Scientist: The target is a bacterial dCTP deaminase, possibly just one domain of it: MVLPDHLIRKLARETGMIEPCAEPTSGGVISFGISSYGYDMRVADEFKVYRPQAGQSVDPKKSRPEDFEDFQGSVLLLPPQTFCLGRSVERFRIPRNVITVCTGKSTYARCGVLVNVTPLEPEWEGHVTMQIVNTTPVPVKIYAHEGIAQVLFLQSEQLPQISYADKGGKYQGSQGITLAKT

The starting design is a 91-residue minibinder: GDDDDEEYSPVVFALMTIIQLLMQAIIQVIIERGLSDDEILQRLASLNQRMHEFYFYGGKMSREEYIRELIEIAGELSEFYEELEEEEASQ

Backbone model:
């Protein structure tokens, strides 16, 4: 089941699934808060902007702290054809029977800004880290404390317990990066 | 790494944009139709996880391999969208 607004609000209030949990907010801002079937998270005012040096290429495998410049402010002017890291304003706590789907907001996508958000796994807790990529030949404004990405909450009554109990040790972790119990 | 990796292909940016828009379209179809089948929701979550892993760890590929993987992801999203349309049509 994709959780609708009133169930999202209930879980946020009762379990701390989203904290702070904003009501729908628009008008003069990129919208954020509870939506009909999801939550629009905000980006915080802290960014790590990738600053390539002359002659360097972008290498995701070699992302080092010293290759990033910290920025704090209400509006980041993200240079052309580069990226930054940001984090959500909200702290998430995902129930055991909930998986998530995250996607960047269409407002930014239509401006040539790609927002990549890690899917929040069952029982995961924390602020979400995101990658914000300016694919355009011009600078783009990134607005802190406004909407950046949408999360959907997919609740299943069966997946966590039936899958765990039924496998009895024959479970195969998915390929790639998995935080499944090694 | 290729010495020319510093210049991103317009094809790579176009594919990434298409993939994100396809994902948003699939999400909208699921929401508008109230689809709650565990297989549908699990496939959505699996594709989202694969996109994240690719974006995070894809940089060790050659440019040709990177483009090929982007095309495969876009193809999987397109198939998923078509399957959702087919289920609606069958009533």
């Amino acid at each position: 089941m994709v959780l609708p607004d009133h169930l999202i609000r209930k879980l946020a209030r009762e379990t701390g699934m989203i904290e702070p949990c904003a009501e729908p907010t628009s008008g003069g801002v990129i919208s954020f808060g509870i939506s009909s079937y999801g939550y629009d998270m905000r980006v915080a005012d802290e960014f790590k902007v990738y600053r390539p040096q002359a002659g360097q290429s972008v290498d995701p495998k070699k992302s080092r702290p010293e290759d990033f410049e910290d920025f704090q402010g209400s509006v980041l002017l993200l240079p052309p054809q580069t990226f930054c890291l940001g984090r959500s304003v909200e702290r998430f706590r995902i129930p055991r029977n909930v998986i998530t789907v995250c996607t960047g907001k269409s407002t930014y996508a239509r401006c040539g800004v790609l927002v990549n958000v890690t899917p929040l796994e069952p029982e995961w807790e924390g602020h979400v880290t995101m990658q914000i990529v300016n694919t355009t030949p011009v600078p783009v404004k990134i607005y802190a404390h406004e909407g950046i990405a949408q999360v959907l909450f997919l609740q299943s009554e069966q997946l966590p317990q039936i899958s765990y109990a039924d496998k009895g040790g024959k479970y195969q972790g998915s390929q790639g990066i998995t935080l499944a119990k090694t | 790494g290729d010495d020319d990796d510093e210049e991103y292909s317009p094809v790579v940016f176009a594919l990434m944009t298409i993939i994100q828009l396809l994902m948003q379209a699939i999400i909208q179809v699921i929401i508008e139709r109230g689809l709650s089948d565990d297989e549908i929701l699990q496939r959505l979550a699996s594709l989202n996880q694969r996109m994240h892993e690719f974006y995070f760890y894809g940089g060790k590929m050659s440019r040709e391999e990177y483009i090929r993987e982007l095309i495969e992801i876009a193809g999987e999203l397109s198939e998923f969208y078509e399957e959702l349309e087919e289920e609606e049509a069958s009533q």

What does the site look like?

Colleague: Much of it lies on the target's strands, where hydrophobic Ile99, Val101, Leu114 and Leu154 mix with polar Thr103 and Asn116. Helical Ser106 and Ala109 and loop residues such as Thr118 and Thr135 also belong to it. All structures and binding outcomes here are computed rather than measured.

Scientist: The starting design is our reference, to be replaced whenever a design improves on it. What happens with serine in place of the binder's Ile31 and aspartate in place of Tyr57?

Colleague: The pair is predicted to diminish binding. Helices 1 and 2 each trade hydrophobic bulk for a small polar group, which may cost packing surface. Neither this design nor the reference has a reliable placement on the target, so that is only an inference.

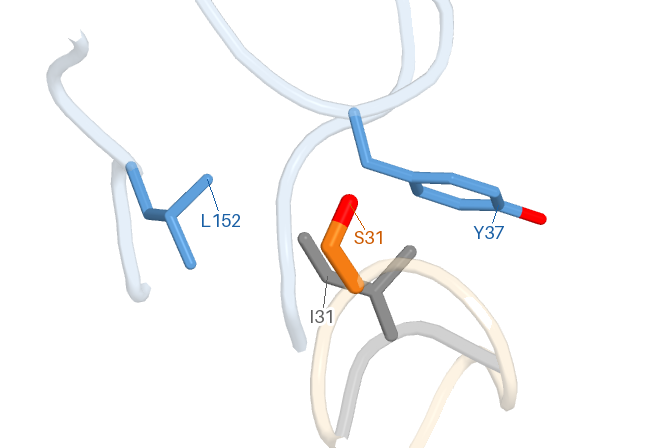
Serine in place of Ile31, with the old side chain gray, the new one orange, and target Tyr37 and Leu152 blue. Only one of the repeated predictions is pictured each time, with dashes for its possible hydrogen bonds; a bond that most other predictions lack is treated as absent in the text.

Scientist: And isoleucine in place of Asp38, with leucine in place of Gln42?

Colleague: The modelled interaction is about the same. Helix 2 becomes more hydrophobic, but the binder still finds no definite position.

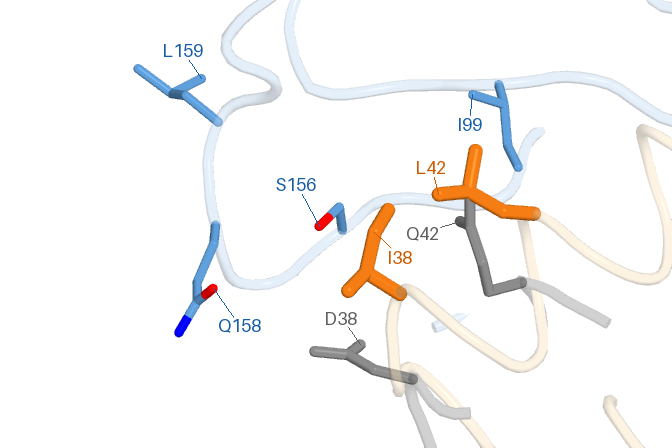
Isoleucine in place of Asp38 and leucine in place of Gln42, with target Ile99, Ser156, Gln158 and Leu159.

Scientist: What about alanine in place of Glu6 and tryptophan in place of Ile27?

Colleague: This is expected to be a weaker binder. A loop loses a charge and helix 1 gains a bulky ring, but no dependable contacts show which matters.

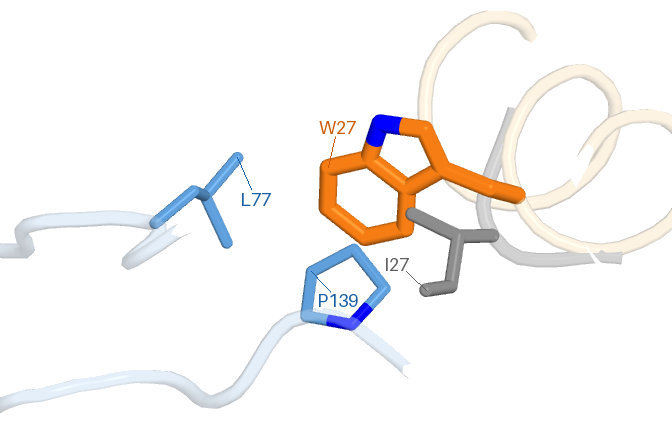
Tryptophan in place of Ile27, with the old binder overlaid on the new pose beside target Leu77 and Pro139.

Scientist: Suppose helix 2 has glutamate in place of Leu41, serine in place of Ala45 and arginine in place of Asn48?

Colleague: Together they are expected to reduce affinity. Their spacing puts them along one helical face, which becomes more polar and perhaps harder to bury. The placement remains uncertain.

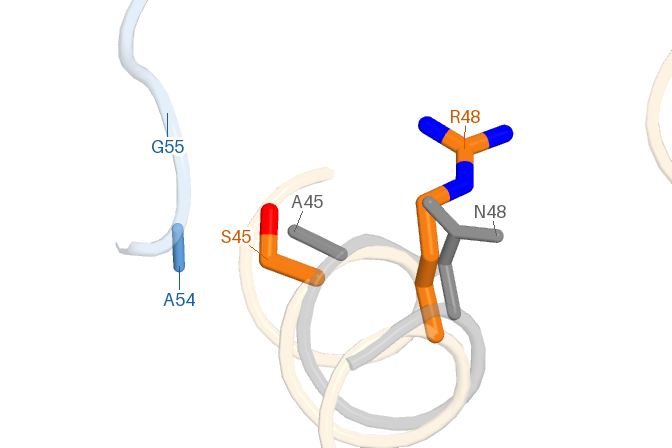
Arginine in place of Asn48 and serine in place of Ala45, with the old binder overlaid on the new pose beside target Ala54 and Gly55.

Scientist: How does histidine in place of Gly59 fare?

Colleague: Predicted binding hardly moves. A flexible loop residue gains a ring, without settling how the proteins meet.

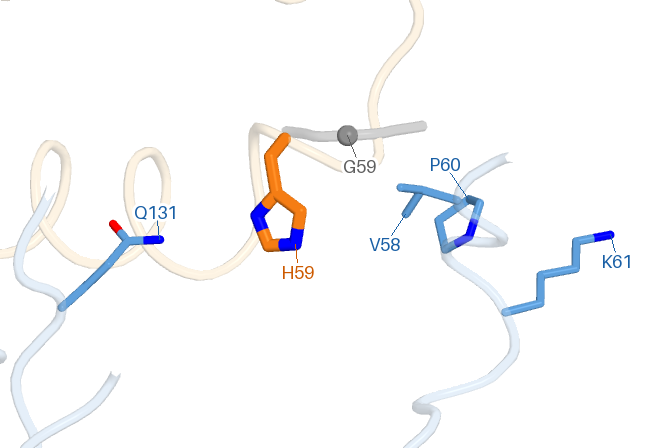
Histidine in place of Gly59, with target Val58, Pro60, Lys61 and Gln131.

Scientist: And arginine in place of Leu41, alone?

Colleague: The modelled interaction gets weaker. There are no trustworthy contacts to compare, but this result and the earlier glutamate design both fit the idea that this helix 2 position tolerates charge poorly.

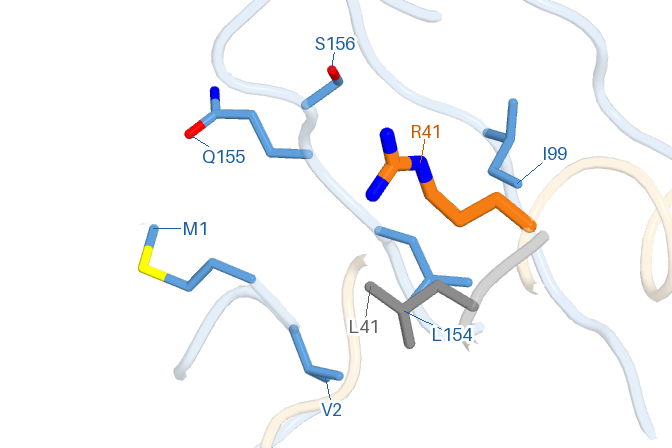
Arginine in place of Leu41, with target Met1, Val2, Ile99 and Leu154.

Scientist: What comes of methionine in place of Phe13 and valine in place of Gln24?

Colleague: Expected affinity stays roughly level. Helix 1 swaps a ring for a flexible hydrophobic chain and an amide for a small branched group, and the binding mode is still unresolved.

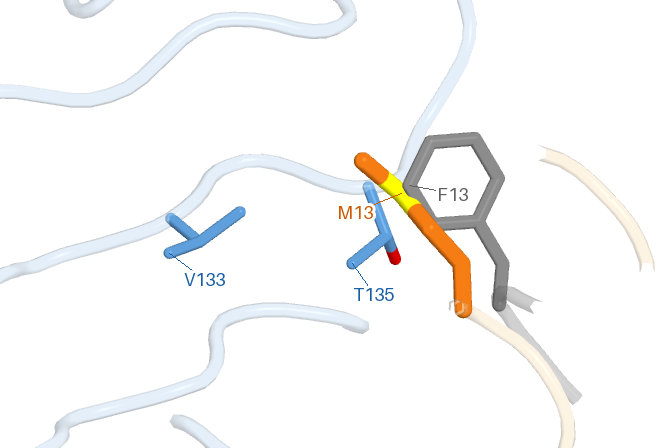
Methionine in place of Phe13, with target Val133 and Thr135.

Scientist: What about asparagine in place of Phe56?

Colleague: It makes little difference to predicted binding. Helix 2 loses an aromatic ring, but with neither design reliably placed, that says little about the ring's value in a formed interface.

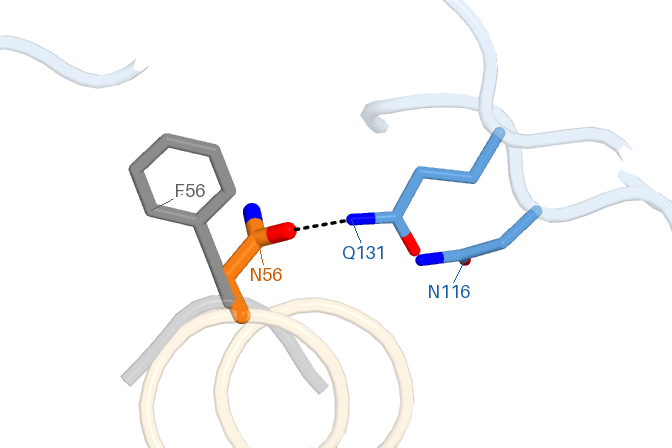
Asparagine in place of Phe56, with target Asn116 and Gln131.

Scientist: And methionine in place of Asn48, with glutamate in place of Lys60?

Colleague: These mutations are predicted to diminish binding, so the starting design remains the reference. They remove an amide from helix 2 and reverse a loop charge. The placement is too uncertain to explain the loss.

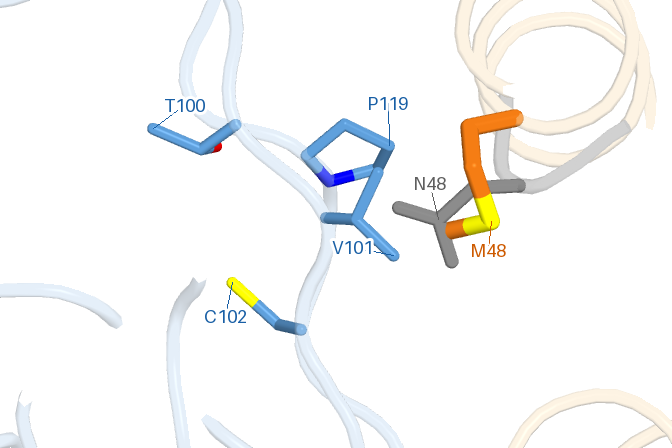
Methionine in place of Asn48, with target Thr100, Val101, Cys102 and Pro119.

Scientist: What does asparagine in place of Gln24 do?

Colleague: It is predicted to boost binding greatly, and this design becomes the reference. The previously unsettled binder now has a well-defined position, with Asn24 on helix 1 hydrogen-bonding to target Thr103. Asparagine keeps glutamine's amide on a chain one carbon shorter, which may hold it at a suitable distance from the target strand. Valine, tried alongside another mutation, is also short, but its side chain cannot form that bond.

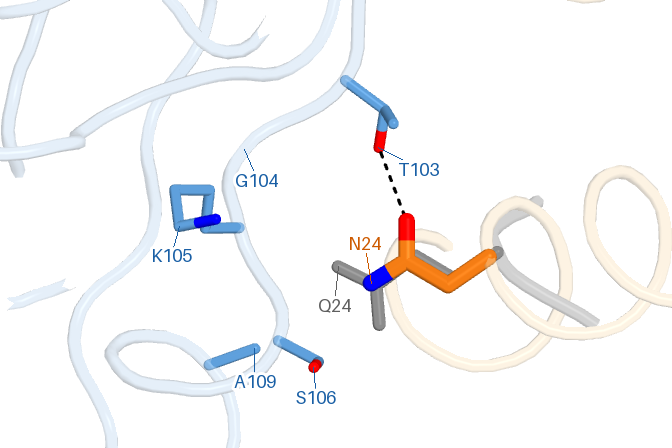
Asparagine in place of Gln24, with target Thr103, Gly104, Ser106 and Ala109.

Scientist: With Asn24 retained, what about leucine in place of Tyr55?

Colleague: The modelled interaction gets stronger, and the mutation is carried forward. Both side chains rest against target Asn116, but nearby on helix 2, the binder's His52 gains hydrogen bonds to target Asn116 and Thr118. The smaller leucine may let the histidine settle against those polar partners.

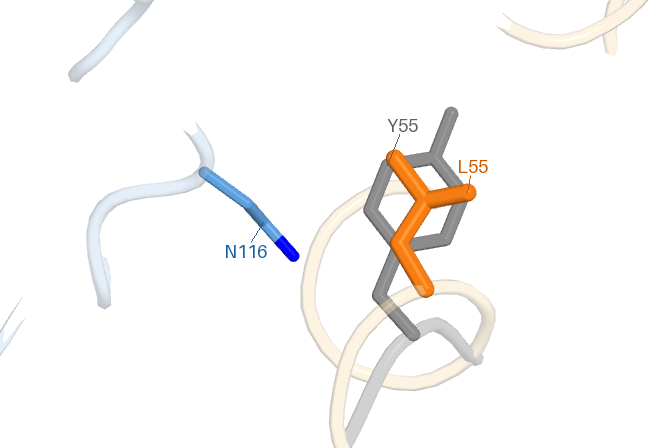
Leucine in place of Tyr55, with target Asn116.

Scientist: How about serine in place of Phe13, phenylalanine in place of Gln20 and tyrosine in place of His52?

Colleague: This is expected to be a much weaker binder than the reference, and it loses its defined position. In the reference, Phe13 lies against target Thr135, and Gln20 hydrogen-bonds to target Thr103 and the Gly104 backbone. His52 bonds to target Asn116 and Thr118 while touching Pro119. Serine offers little packing surface, phenylalanine cannot replace the amide's bonds, and tyrosine is longer than histidine. Any of these could be responsible.

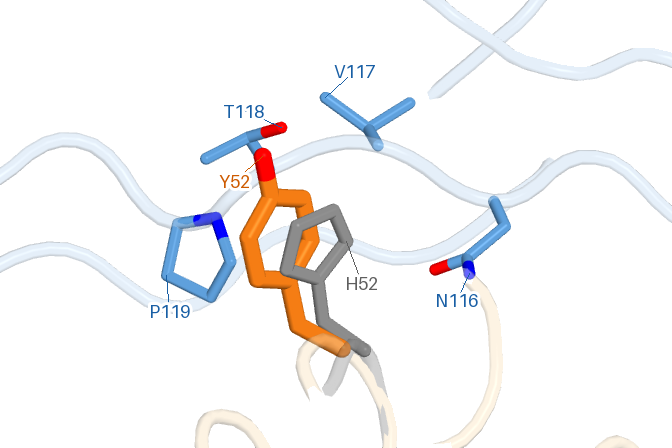
Tyrosine in place of His52, with the variant overlaid on the earlier design's pose beside target Asn116, Val117, Thr118 and Pro119.

Scientist: And methionine in place of Leu41, with leucine in place of Phe56?

Colleague: They are expected to reduce affinity sharply, again leaving no reliable placement. In the reference, Leu41 nestles among target Met1, Val2 and Leu154, while Phe56 leans on target Asn116 and Gln131. Both replacements are hydrophobic, so shape probably matters at one or both of these helix 2 positions.

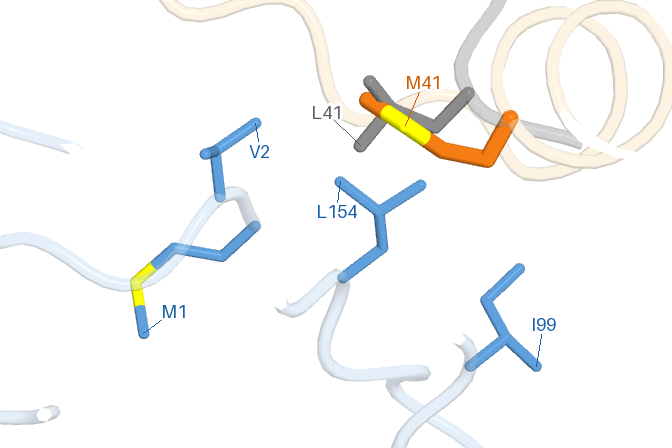
Methionine in place of Leu41, with target Met1, Val2, Ile99 and Leu154.

Scientist: What follows from glutamate in place of Val11 and isoleucine in place of Thr17?

Colleague: The design is expected to be a stronger binder and becomes the reference. Both sit on helix 1, but position 11 has no consistent target contact before or after. Thr17 only grazes target Ala109 and Leu114, whereas Ile17 fits against Gly112, Leu114 and Thr135. A larger nonpolar group plausibly suits that patch, though the mutations are not tested separately.

Other contacts shift too. The binder's Leu21 now meets target Ala109, and its Leu55 meets target Leu114. Asn24 gives up its bond to target Thr103 and comes to rest against Ser106, so that particular bond appears dispensable.

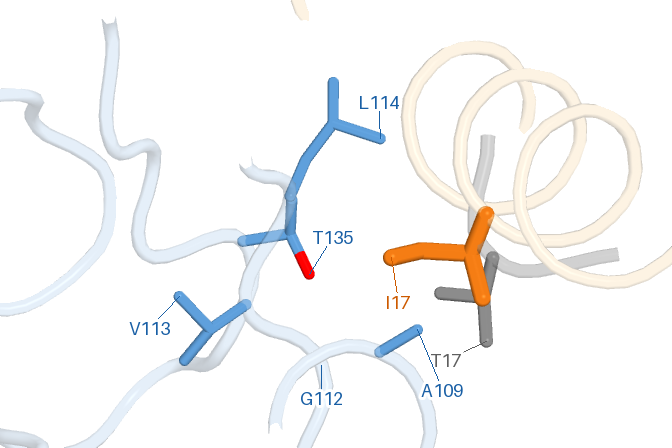
Isoleucine in place of Thr17, with target Ala109, Gly112, Leu114 and Thr135.

Scientist: What about tyrosine in place of Leu44 and aspartate in place of Leu55?

Colleague: The modelled interaction gets far weaker, and the placement becomes uncertain. In the reference, these helix 2 leucines cover target Val101 and Leu114, respectively. Tyrosine may crowd the valine, and aspartate would bring a charge against a nonpolar surface, but their effects cannot be separated.

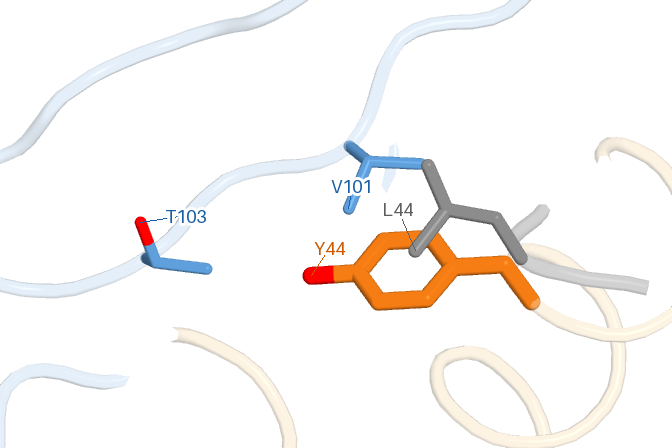
Tyrosine in place of Leu44, with target Val101 and Thr103.

Scientist: And aspartate in place of Gln28, valine in place of Ala45 and alanine in place of Glu86?

Colleague: The combination is expected to enhance affinity, and all three are kept. Ala45 on helix 2 scarcely reaches target Ile99, Val101 and Leu154, while Val45 sits against Ile99, perhaps filling a gap with its extra methyl groups. Positions 28 on helix 1 and 86 on helix 3 make no lasting target contact in either design. Valine offers the most visible explanation, but no design isolates it.

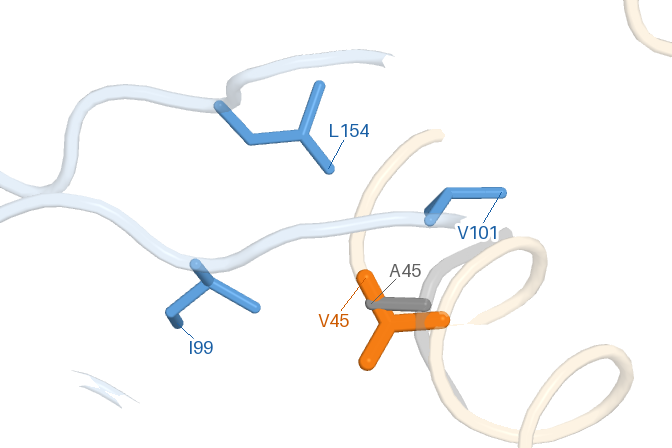
Valine in place of Ala45, with target Ile99, Val101 and Leu154.

Scientist: Which design comes out best overall?

Colleague: That one, which is expected to be a far stronger binder than the start and has a confidently modelled interface. It carries Glu11, Ile17, Asn24, Asp28, Val45, Leu55 and Ala86, and its sequence is: GDDDDEEYSPEVFALMIIIQLLMNAIIDVIIERGLSDDEILQRLVSLNQRMHEFLFYGGKMSREEYIRELIEIAGELSEFYEELEAEEASQ

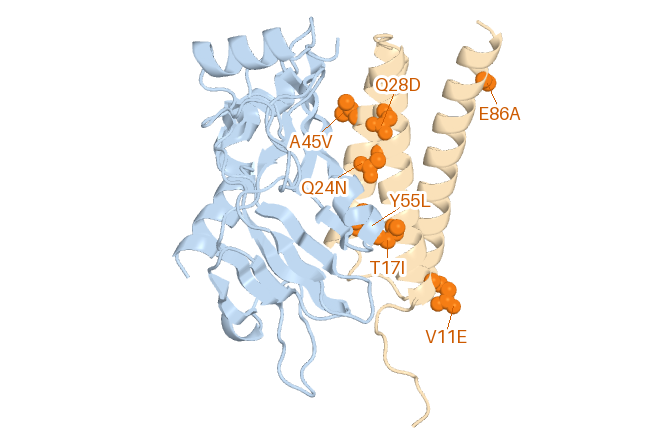
The whole final complex, with the target pale blue, the binder pale orange and side chains that differ from the start as orange spheres.

Scientist: So what does this target want from a binder?

Colleague: The predictions favor two helices that set well-placed polar groups among hydrophobic side chains. On helix 1, the clearest preference is the short amide of Asn24, which in the final model bonds to the target's Gly104 backbone. Gln20 bonds to that backbone and to target Thr103. The binder's Met16, Ile17 and Leu21 cover the target's Leu114 and Ala109 patch, with Phe13 on target Gln81 and Thr135, Ile27 on target Thr103 and Leu152, and Ile31 on target Tyr37.

On helix 2, they favor aliphatic Leu41, Leu44 and Val45 against the target's hydrophobic surface around Ile99, Val101 and Leu154. Asn48 bonds to the target's Cys102 backbone and His52 to target Asn116 and Thr118, while Phe56 rests on target Asn116 and Gln131. Leucine is preferred to tyrosine at binder position 55.

They argue against charge at binder position 41. Less certainly, because these mutations come in groups, they also discourage charge at 55, large rings at 20, 27 and 44, and replacing Ile31, Asn48 or His52. Even conservative swaps at Leu41 and Phe56 together are predicted to be costly, so a hydrophobic side chain apparently needs a matching shape as well.